The target was a PqqD family protein from the Terrabacteria group, or possibly one domain of it: MKIKEGFLLRKMDGMGVVAPVGKASERFNGMATLNETGILLWETMQRETSRQGLIQALLAAYEVSEERAAQDVDAFLHKAREAGLVEE

The starting binder was an antibody Fv: VH: QVQLQESGPGLVKPSETLSVTCTVSGGPLLRYGYAWGWIRQPPGKGLEWIGSIDHSGTTNYNPSLKSRVTISVDTSKNQFSLKLSSVTAADTAVYYCARGRNLKNIEDPNRSTLYFDHWGQGTLVTVSS VL: DIQMTQSPSTLSASVGDSVTITCRASQSISDYLAWYQQKPGKAPKLLIYKASNLASGVPSRFSGSGSGTEFTLTISSLQPDDFATYYCQQTWDSPVTFGQGTKLEIK

Predicted complex (target, then binder):
Amino acid sequence: MKIKEGFLLRKMDGMGVVAPVGKASERFNGMATLNETGILLWETMQRETSRQGLIQALLAAYEVSEERAAQDVDAFLHKAREAGLVEE
Amino acid sequence: QVQLQESGPGLVKPSETLSVTCTVSGGPLLRYGYAWGWIRQPPGKGLEWIGSIDHSGTTNYNPSLKSRVTISVDTSKNQFSLKLSSVTAADTAVYYCARGRNLKNIEDPNRSTLYFDHWGQGTLVTVSS
Amino acid sequence: DIQMTQSPSTLSASVGDSVTITCRASQSISDYLAWYQQKPGKAPKLLIYKASNLASGVPSRFSGSGSGTEFTLTISSLQPDDFATYYCQQTWDSPVTFGQGTKLEIK
Repeated sequence: MKIKEGFLLRKMDGMGVVAPVGKASERFNGMATLNETGILLWETMQRETSRQGLIQALLAAYEVSEERAAQDVDAFLHKAREAGLVEE
Repeated sequence: QVQLQESGPGLVKPSETLSVTCTVSGGPLLRYGYAWGWIRQPPGKGLEWIGSIDHSGTTNYNPSLKSRVTISVDTSKNQFSLKLSSVTAADTAVYYCARGRNLKNIEDPNRSTLYFDHWGQGTLVTVSS
Repeated sequence: DIQMTQSPSTLSASVGDSVTITCRASQSISDYLAWYQQKPGKAPKLLIYKASNLASGVPSRFSGSGSGTEFTLTISSLQPDDFATYYCQQTWDSPVTFGQGTKLEIK
């Protein structure tokens, strides 16, 4: 799974802003904000990855339990799928 | 496996600029969870942290040296460098480059750890007339 | 700056002994402490991170404990390879600071 093409991430002050560009702007008419963990997961999902790959990305960057990392990954994926941003 | 090696002139005159380069093999410099540091040790004395550069290219310097220190990265050569200006005999030391594990606290991302899990062999720089 | 004070400065012991080295922080640093071993002419080697976690490849005879302002490194059943200088390091606040070192010598 990965993030669909046509979205730009801009990072500022510890948060990320994601907006559609080009053809994606015809279907997505807003911007989304990401906290620091969301930025990392978004960037990791720019290439084909798995749920476990996302968990490992959090464990590599944060002092966090696998259980907590899995919770954060699942919450991120839920929101991204609801927004139609994920290519399976 | 990551390997680090320092290089540079071993002798520097007072008032001049000390320059040391660290060549890194076995992985990219700008990667989440890592920062790259410079630590020095005067002969027979303890360790002093000089500064570090993180995955985003942000530098953090020891305030005691901040006005004289520059740390920079050359990603094309996979190197990071230290420059220390206006040196005196007190700057005579072994200079180490090191990889730091830079882990953020998920509950408070402004809080992070930095501990150095890989070190270069060190290079002695003598400041002498 | 957070000052790290180690005790003792020098410690003499024999192979097979158990020893404890103490590190005190000038203010609370939670468990944001590492221990390093350094042999003459060599770079420091990471032993312990986050006060009590063994770094990869470090023998289990090394252990760390403490939080807040008081920390210990314990080396059980000393081996000839363990005679070296030991440094603690805090990472709670910038600048990163090290203790002055404890030299462990063969008796």

The site comprised helical residues Glu36, Thr37, Leu40, Ala57 to Ala61, Arg68, Ala69 and Asp72, together with a loop formed by Tyr62, Glu63 and Val64. Target residues carry no prefix here, while H: and L: mark the antibody's heavy and light chains, each numbered sequentially. All structures, and the effect of every mutation, were inferred by computation rather than measured.

CDR-H3 supplied most of the starting interface. H:Lys104 formed a salt bridge with Glu36, lay against Tyr62 and made backbone-to-backbone hydrogen bonds with Ala61 and Glu63. H:Arg101 bonded to the backbone of Ala60, and H:Glu107 paired with Arg68. H:Leu103, H:Ile106 and H:Pro109 added packing. Outside this loop, H:Tyr32 rested on Leu40 and Ala61, and L:Lys50 paired with Glu63.

In the H:I106Y variant, the binder's predicted hold on the target was stronger. The isoleucine, in the middle of CDR-H3, had lain against Thr37, Tyr62 and Val64. Tyrosine kept those neighbors, extended to Arg68 and Asp72, and formed a hydrogen bond with Asp72, while H:Leu103 picked up contact with Glu63. An aromatic ring with a polar tip appeared to suit a surface that ran from largely nonpolar groups to a charged rim. This variant became the working design.

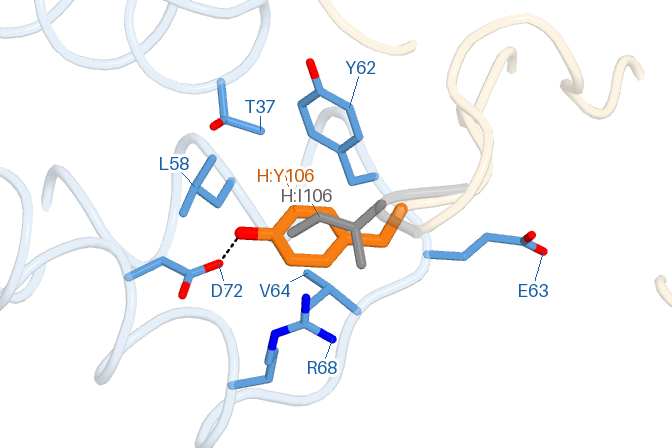
H:I106Y is shown near Thr37, Tyr62, Val64, Arg68 and Asp72, with the old side chain in gray, the new one in orange and target residues in blue. These views use one predicted model apiece and draw its polar contacts as dashes; the text follows the consensus of the predictions, so the two can differ.

The computed affinity conferred by H:Y106F trailed that of the working design. Phenylalanine touched the same target residues as tyrosine but, lacking the hydroxyl, could not bond to Asp72. The comparison suggested that the hydroxyl contributed something that a ring of this size could not supply alone. Tyrosine was retained.

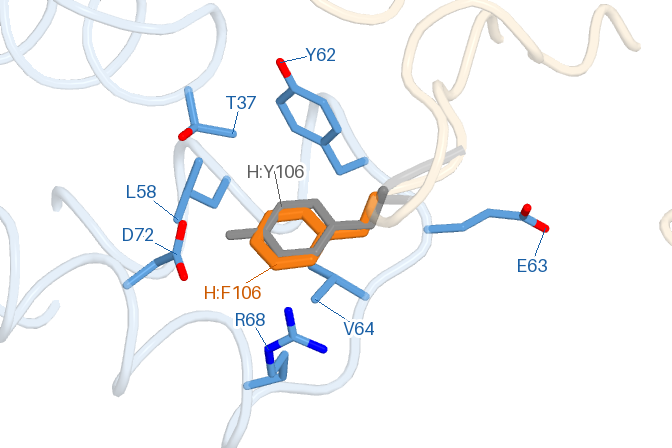
H:Y106F is shown with Thr37, Tyr62, Val64, Arg68 and Asp72.

There was reason to expect that H:G33Y would make binding weaker. In CDR-H1, the glycine had only grazed Ala60 and Ala61. Tyrosine settled against both, and H:Leu103 gained contact with Tyr62, so the contacts did not explain the decline. Glycine permits backbone shapes that other residues adopt poorly, and the loop may have depended on that freedom. The mutation was dropped.

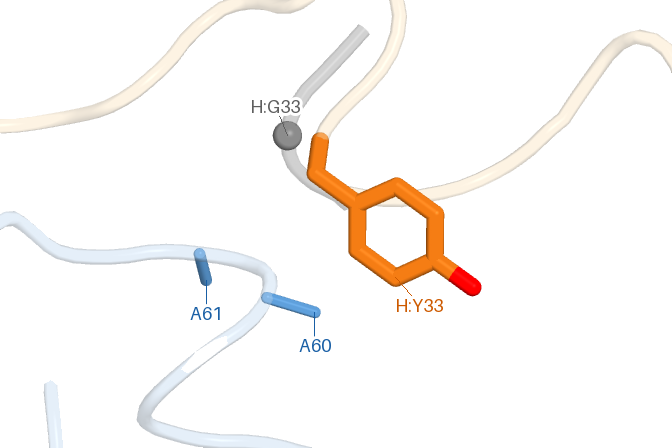
H:G33Y is shown beside Ala60 and Ala61.

With H:T113R, the modelled hold on the target was stronger. The short threonine, late in CDR-H3, had scarcely reached Glu63. Arginine lay along that glutamate and formed a salt bridge with it. A long, positively charged side chain probably helped by turning a marginal approach to an acidic residue into a full ion pair. The working design now carried H:I106Y/T113R.

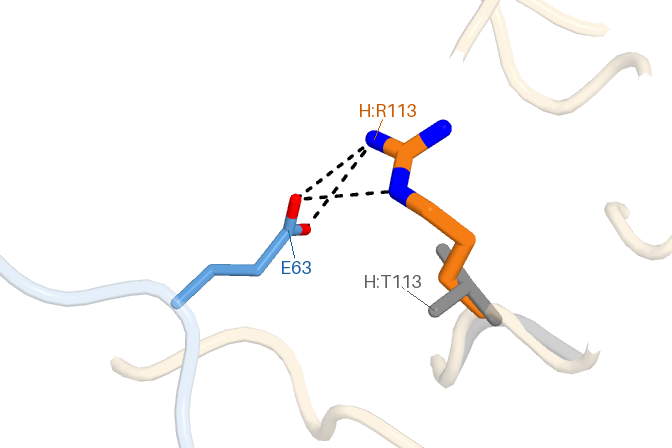
H:T113R is shown with Glu63.

The predicted affinity conferred by H:Y106W roughly equaled that of the working design. Tryptophan gave up the hydrogen bond to Asp72, but kept all of tyrosine's packing partners and also reached Leu58. The extra hydrophobic surface plausibly paid for the missing bond, a compensation that the smaller phenylalanine had not offered. With no clear advantage to the exchange, tyrosine stayed.

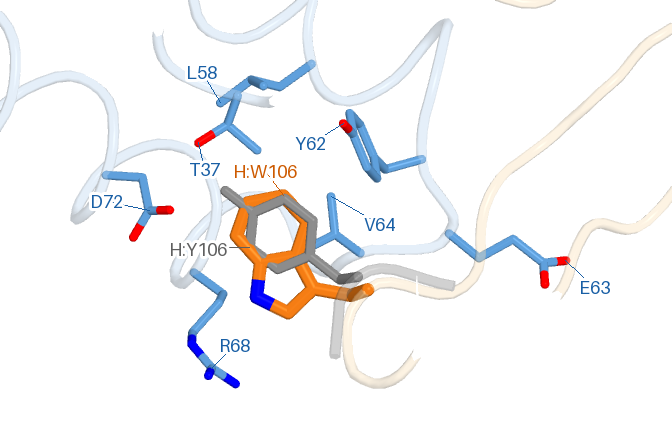
H:Y106W is shown among Thr37, Leu58, Tyr62, Val64, Arg68 and Asp72.

H:Y106P was expected to make binding much weaker. The variant could not be placed reliably on the target, so no new contacts could be assigned. Proline lacks the reach to span from Thr37 to Asp72 as tyrosine did, and its ring restricts the backbone, which may have distorted CDR-H3. It was not adopted.

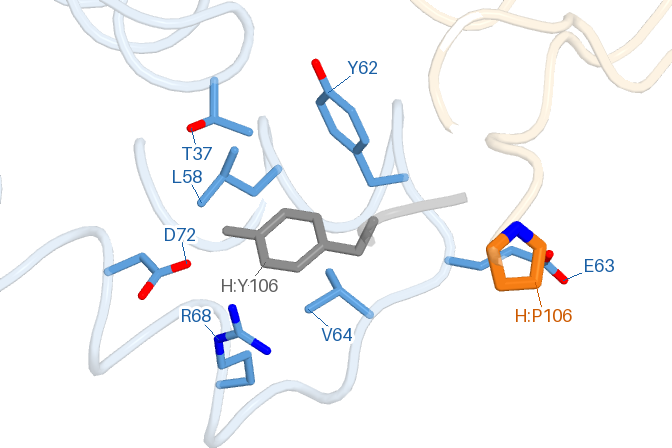
H:Y106P, laid onto the earlier design's pose, is shown with Thr37, Tyr62, Val64, Arg68 and Asp72.

In the H:Y106H variant, the computed hold on the target was far weaker. Histidine still formed a hydrogen bond with Asp72 and touched Val64 and Arg68, but it lost Thr37 and Tyr62, and H:Leu103 drew away from Glu63. The bond to Asp72 was evidently not sufficient. A smaller, more polar ring seemed unable to cover the nonpolar surface shared by tyrosine and tryptophan, and the working design stood.

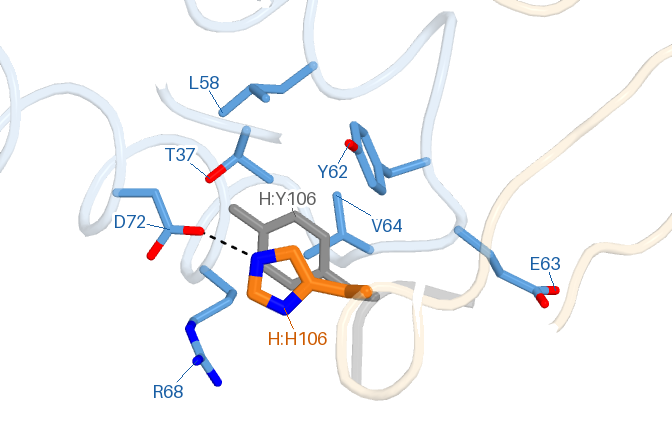
H:Y106H is shown with Thr37, Tyr62, Val64, Arg68 and Asp72.

The affinity predicted for H:N105Y/Y106F fell far short of that of the working design. H:Asn105 had only brushed Tyr62, while H:Tyr106 had supplied broad packing and the bond to Asp72. No dependable arrangement of the complex emerged for the double mutant. Phenylalanine alone had caused a smaller decline in an earlier background, so a bulky ring at H:105 may have added strain, but it was never examined separately. Neither mutation was kept.

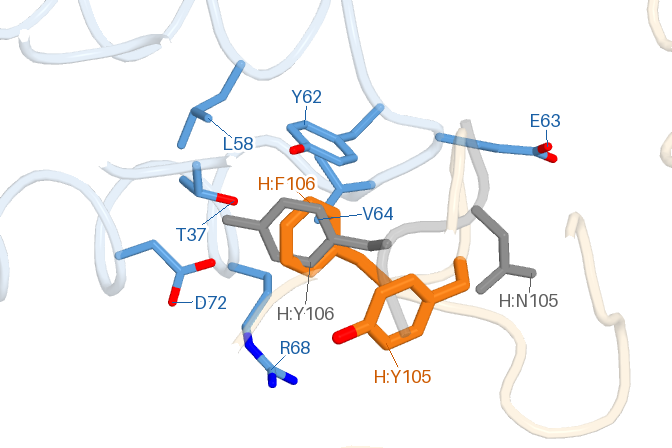
H:N105Y/Y106F is shown near Thr37, Tyr62, Val64, Arg68 and Asp72.

There was reason to expect much weaker binding from H:K104M/Y106R. Here too, the binder's position on the target was uncertain. Methionine removed the charge with which H:Lys104 had paired with Glu36, although it could in principle make the same backbone bonds. Arginine replaced the ring at H:106 with a flexible cation, which might pair with Asp72 but would also lie near Arg68. The loss could not be assigned to either mutation, and both were discarded.

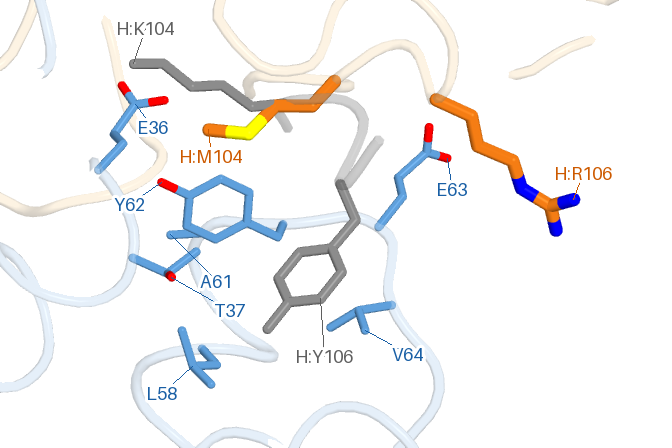
H:K104M/Y106R, laid onto the earlier design's pose, is shown with Glu36, Thr37, Ala61, Tyr62, Glu63 and Val64.

In the H:Y32V/N102H variant, the predicted hold on the target was stronger. In the working design, H:Tyr32 of CDR-H1 had rested on Leu40 and Ala61 and formed a hydrogen bond with Glu43. Valine lost that bond, kept both nonpolar contacts and added Ala60. In CDR-H3, H:Asn102 had grazed Ala61, and histidine was similarly marginal, skimming Ala60 and Ala61. H:Leu103 shifted from Ala61 to Tyr62. A compact aliphatic group may have fitted the leucine and alanine patch more closely, but the gain belonged to the pair, and both mutations entered the working design.

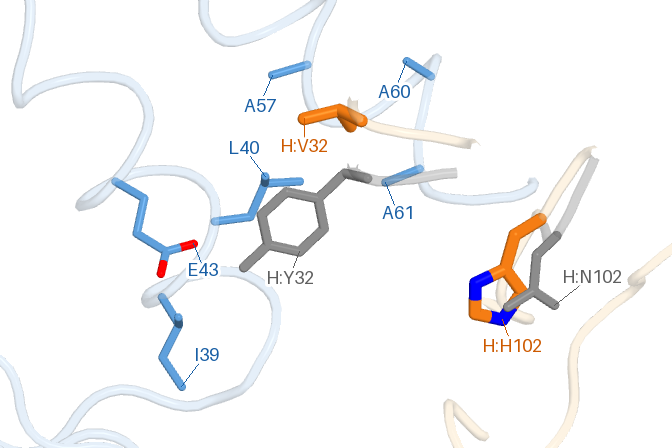
H:Y32V/N102H is shown with Leu40, Glu43, Ala60 and Ala61.

The modelled affinity conferred by H:P109Y/R113K trailed that of the working design. The proline had touched Glu36, and tyrosine extended this contact to Thr37 and Tyr62. Lysine preserved both the packing and the salt bridge that arginine had made with Glu63. Nothing in these contacts accounted for the loss. Proline may have helped to shape CDR-H3, or arginine's broader charged group may have engaged Glu63 better. The pair was set aside.

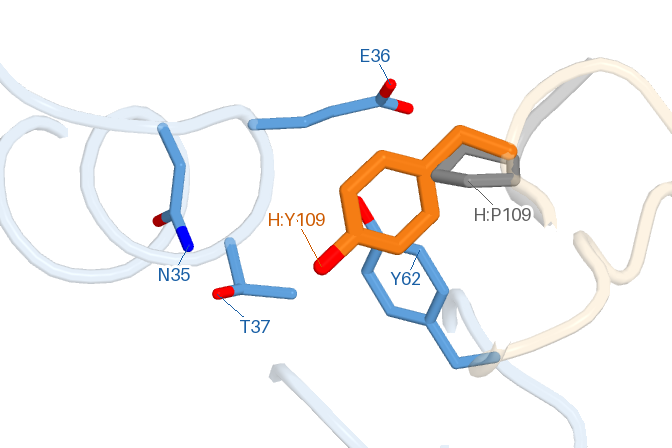
H:P109Y is shown with Asn35, Glu36, Thr37 and Tyr62.

H:E107D/D117Q was expected to make binding neither stronger nor weaker. Aspartate, though shorter than glutamate by a methylene group, maintained the salt bridge to Arg68. At H:117, near the end of CDR-H3, neither aspartate nor glutamine engaged the target consistently. Arg68 thus seemed to accept an acidic partner of either length. The working design was left as it was.

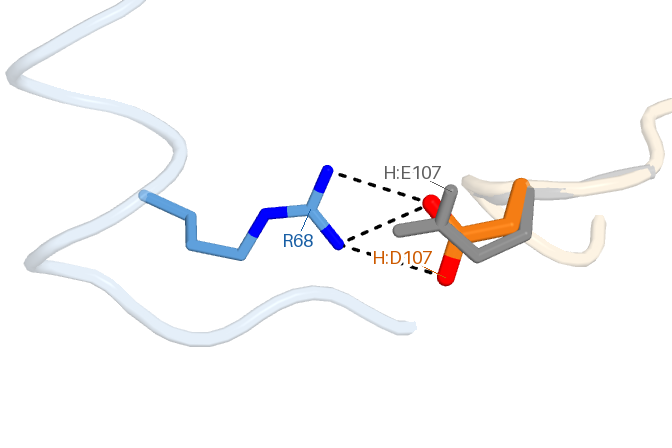
H:E107D is shown with Arg68.

With H:G57R and L:K50N together, the computed hold on the target was essentially unchanged. H:57, in CDR-H2, made no lasting contact as either glycine or arginine. Asparagine at L:50, in CDR-L2, gave up the lysine's salt bridge to Glu63, while H:Leu103 regained Ala61. Because H:Arg113 also paired with Glu63, the light-chain bridge may have been dispensable, although compensation between the mutations could not be excluded. Neither was carried forward.

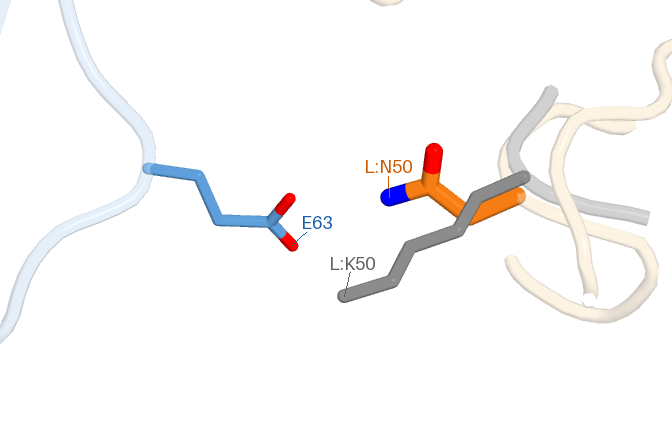
L:K50N is shown with Glu63.

The predicted affinity conferred by H:D117Q alone about matched that of the working design. The position stayed out of regular contact with the target, and removing its negative charge had no evident effect. This supported the view that H:E107D, its earlier companion, had also been close to neutral. Aspartate remained.

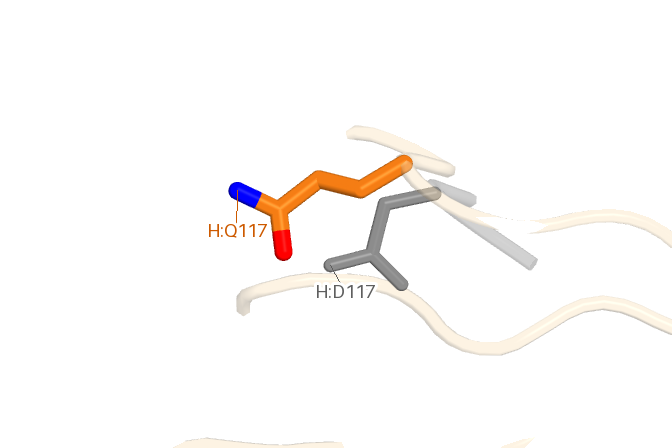
H:D117Q is shown with no target residue close enough to be drawn.

There was reason to expect that H:N105H/Y106F would make binding weaker. Histidine, like asparagine, made only glancing contact with Tyr62. Phenylalanine again preserved the packing at H:106 and forfeited the hydrogen bond to Asp72. The outcome resembled that of H:Y106F alone, so the missing hydroxyl was a plausible cause, with no sign that histidine made up for it. The variant was not adopted.

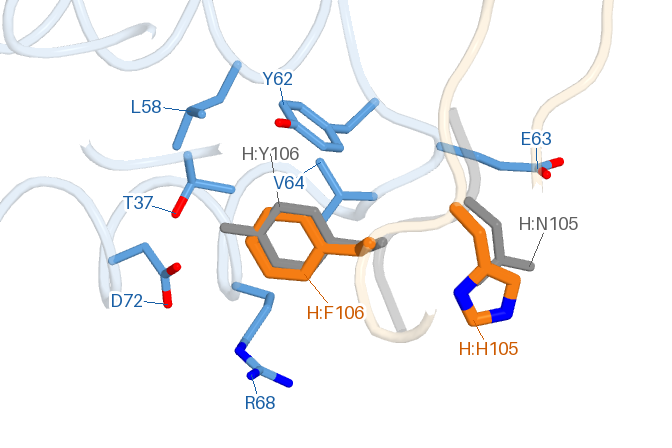
H:N105H/Y106F is shown near Thr37, Tyr62, Val64, Arg68 and Asp72.

The best design overall carried H:Y32V/N102H/I106Y/T113R. Its interface was modelled with confidence, and it was predicted to bind far better than the starting Fv: VH: QVQLQESGPGLVKPSETLSVTCTVSGGPLLRVGYAWGWIRQPPGKGLEWIGSIDHSGTTNYNPSLKSRVTISVDTSKNQFSLKLSSVTAADTAVYYCARGRHLKNYEDPNRSRLYFDHWGQGTLVTVSS VL: DIQMTQSPSTLSASVGDSVTITCRASQSISDYLAWYQQKPGKAPKLLIYKASNLASGVPSRFSGSGSGTEFTLTISSLQPDDFATYYCQQTWDSPVTFGQGTKLEIK

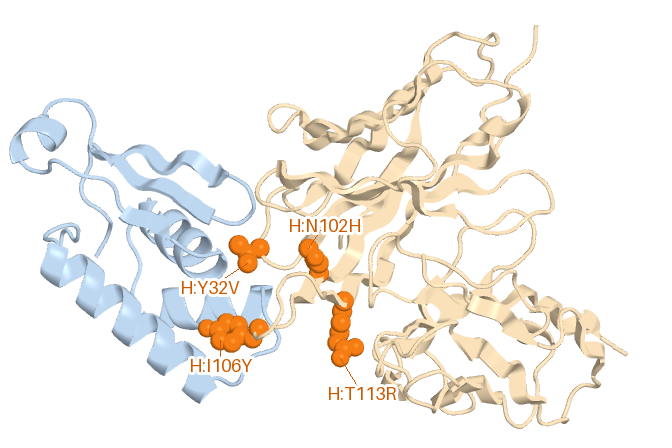
The whole final complex is shown with the target in pale blue, the binder in pale orange and the side chains that differ from the start as orange spheres.

The predictions favored a binder whose CDR-H3 lay along the target's Tyr62 to Val64 loop and met the surrounding charges with their opposites. At H:106 they favored a large aromatic residue covering Thr37, Tyr62 and Val64, either tyrosine bonded to Asp72 or tryptophan reaching Leu58. Arginine was preferred to threonine at H:113, opposite Glu63, and either acid appeared to serve at H:107, opposite Arg68. H:Lys104 paired with Glu36 and bonded to the target backbone, as H:Arg101 did at Ala60, although the individual worth of these residues was not established. Valine at H:32, against Leu40, Ala60 and Ala61, was favored in combination with histidine at H:102.

The predictions argued against phenylalanine at H:106, and strongly against histidine or proline there. They also disfavored tyrosine in place of H:Gly33 and the paired mutations that replaced H:Lys104, H:Asn105 or H:Pro109. Changes at H:57, H:117 and L:50 offered no evident benefit. Added bulk and added contacts did not by themselves improve predicted binding, and the clearest gains came where a side chain both packed against the target and met an acidic residue with a suitable polar group.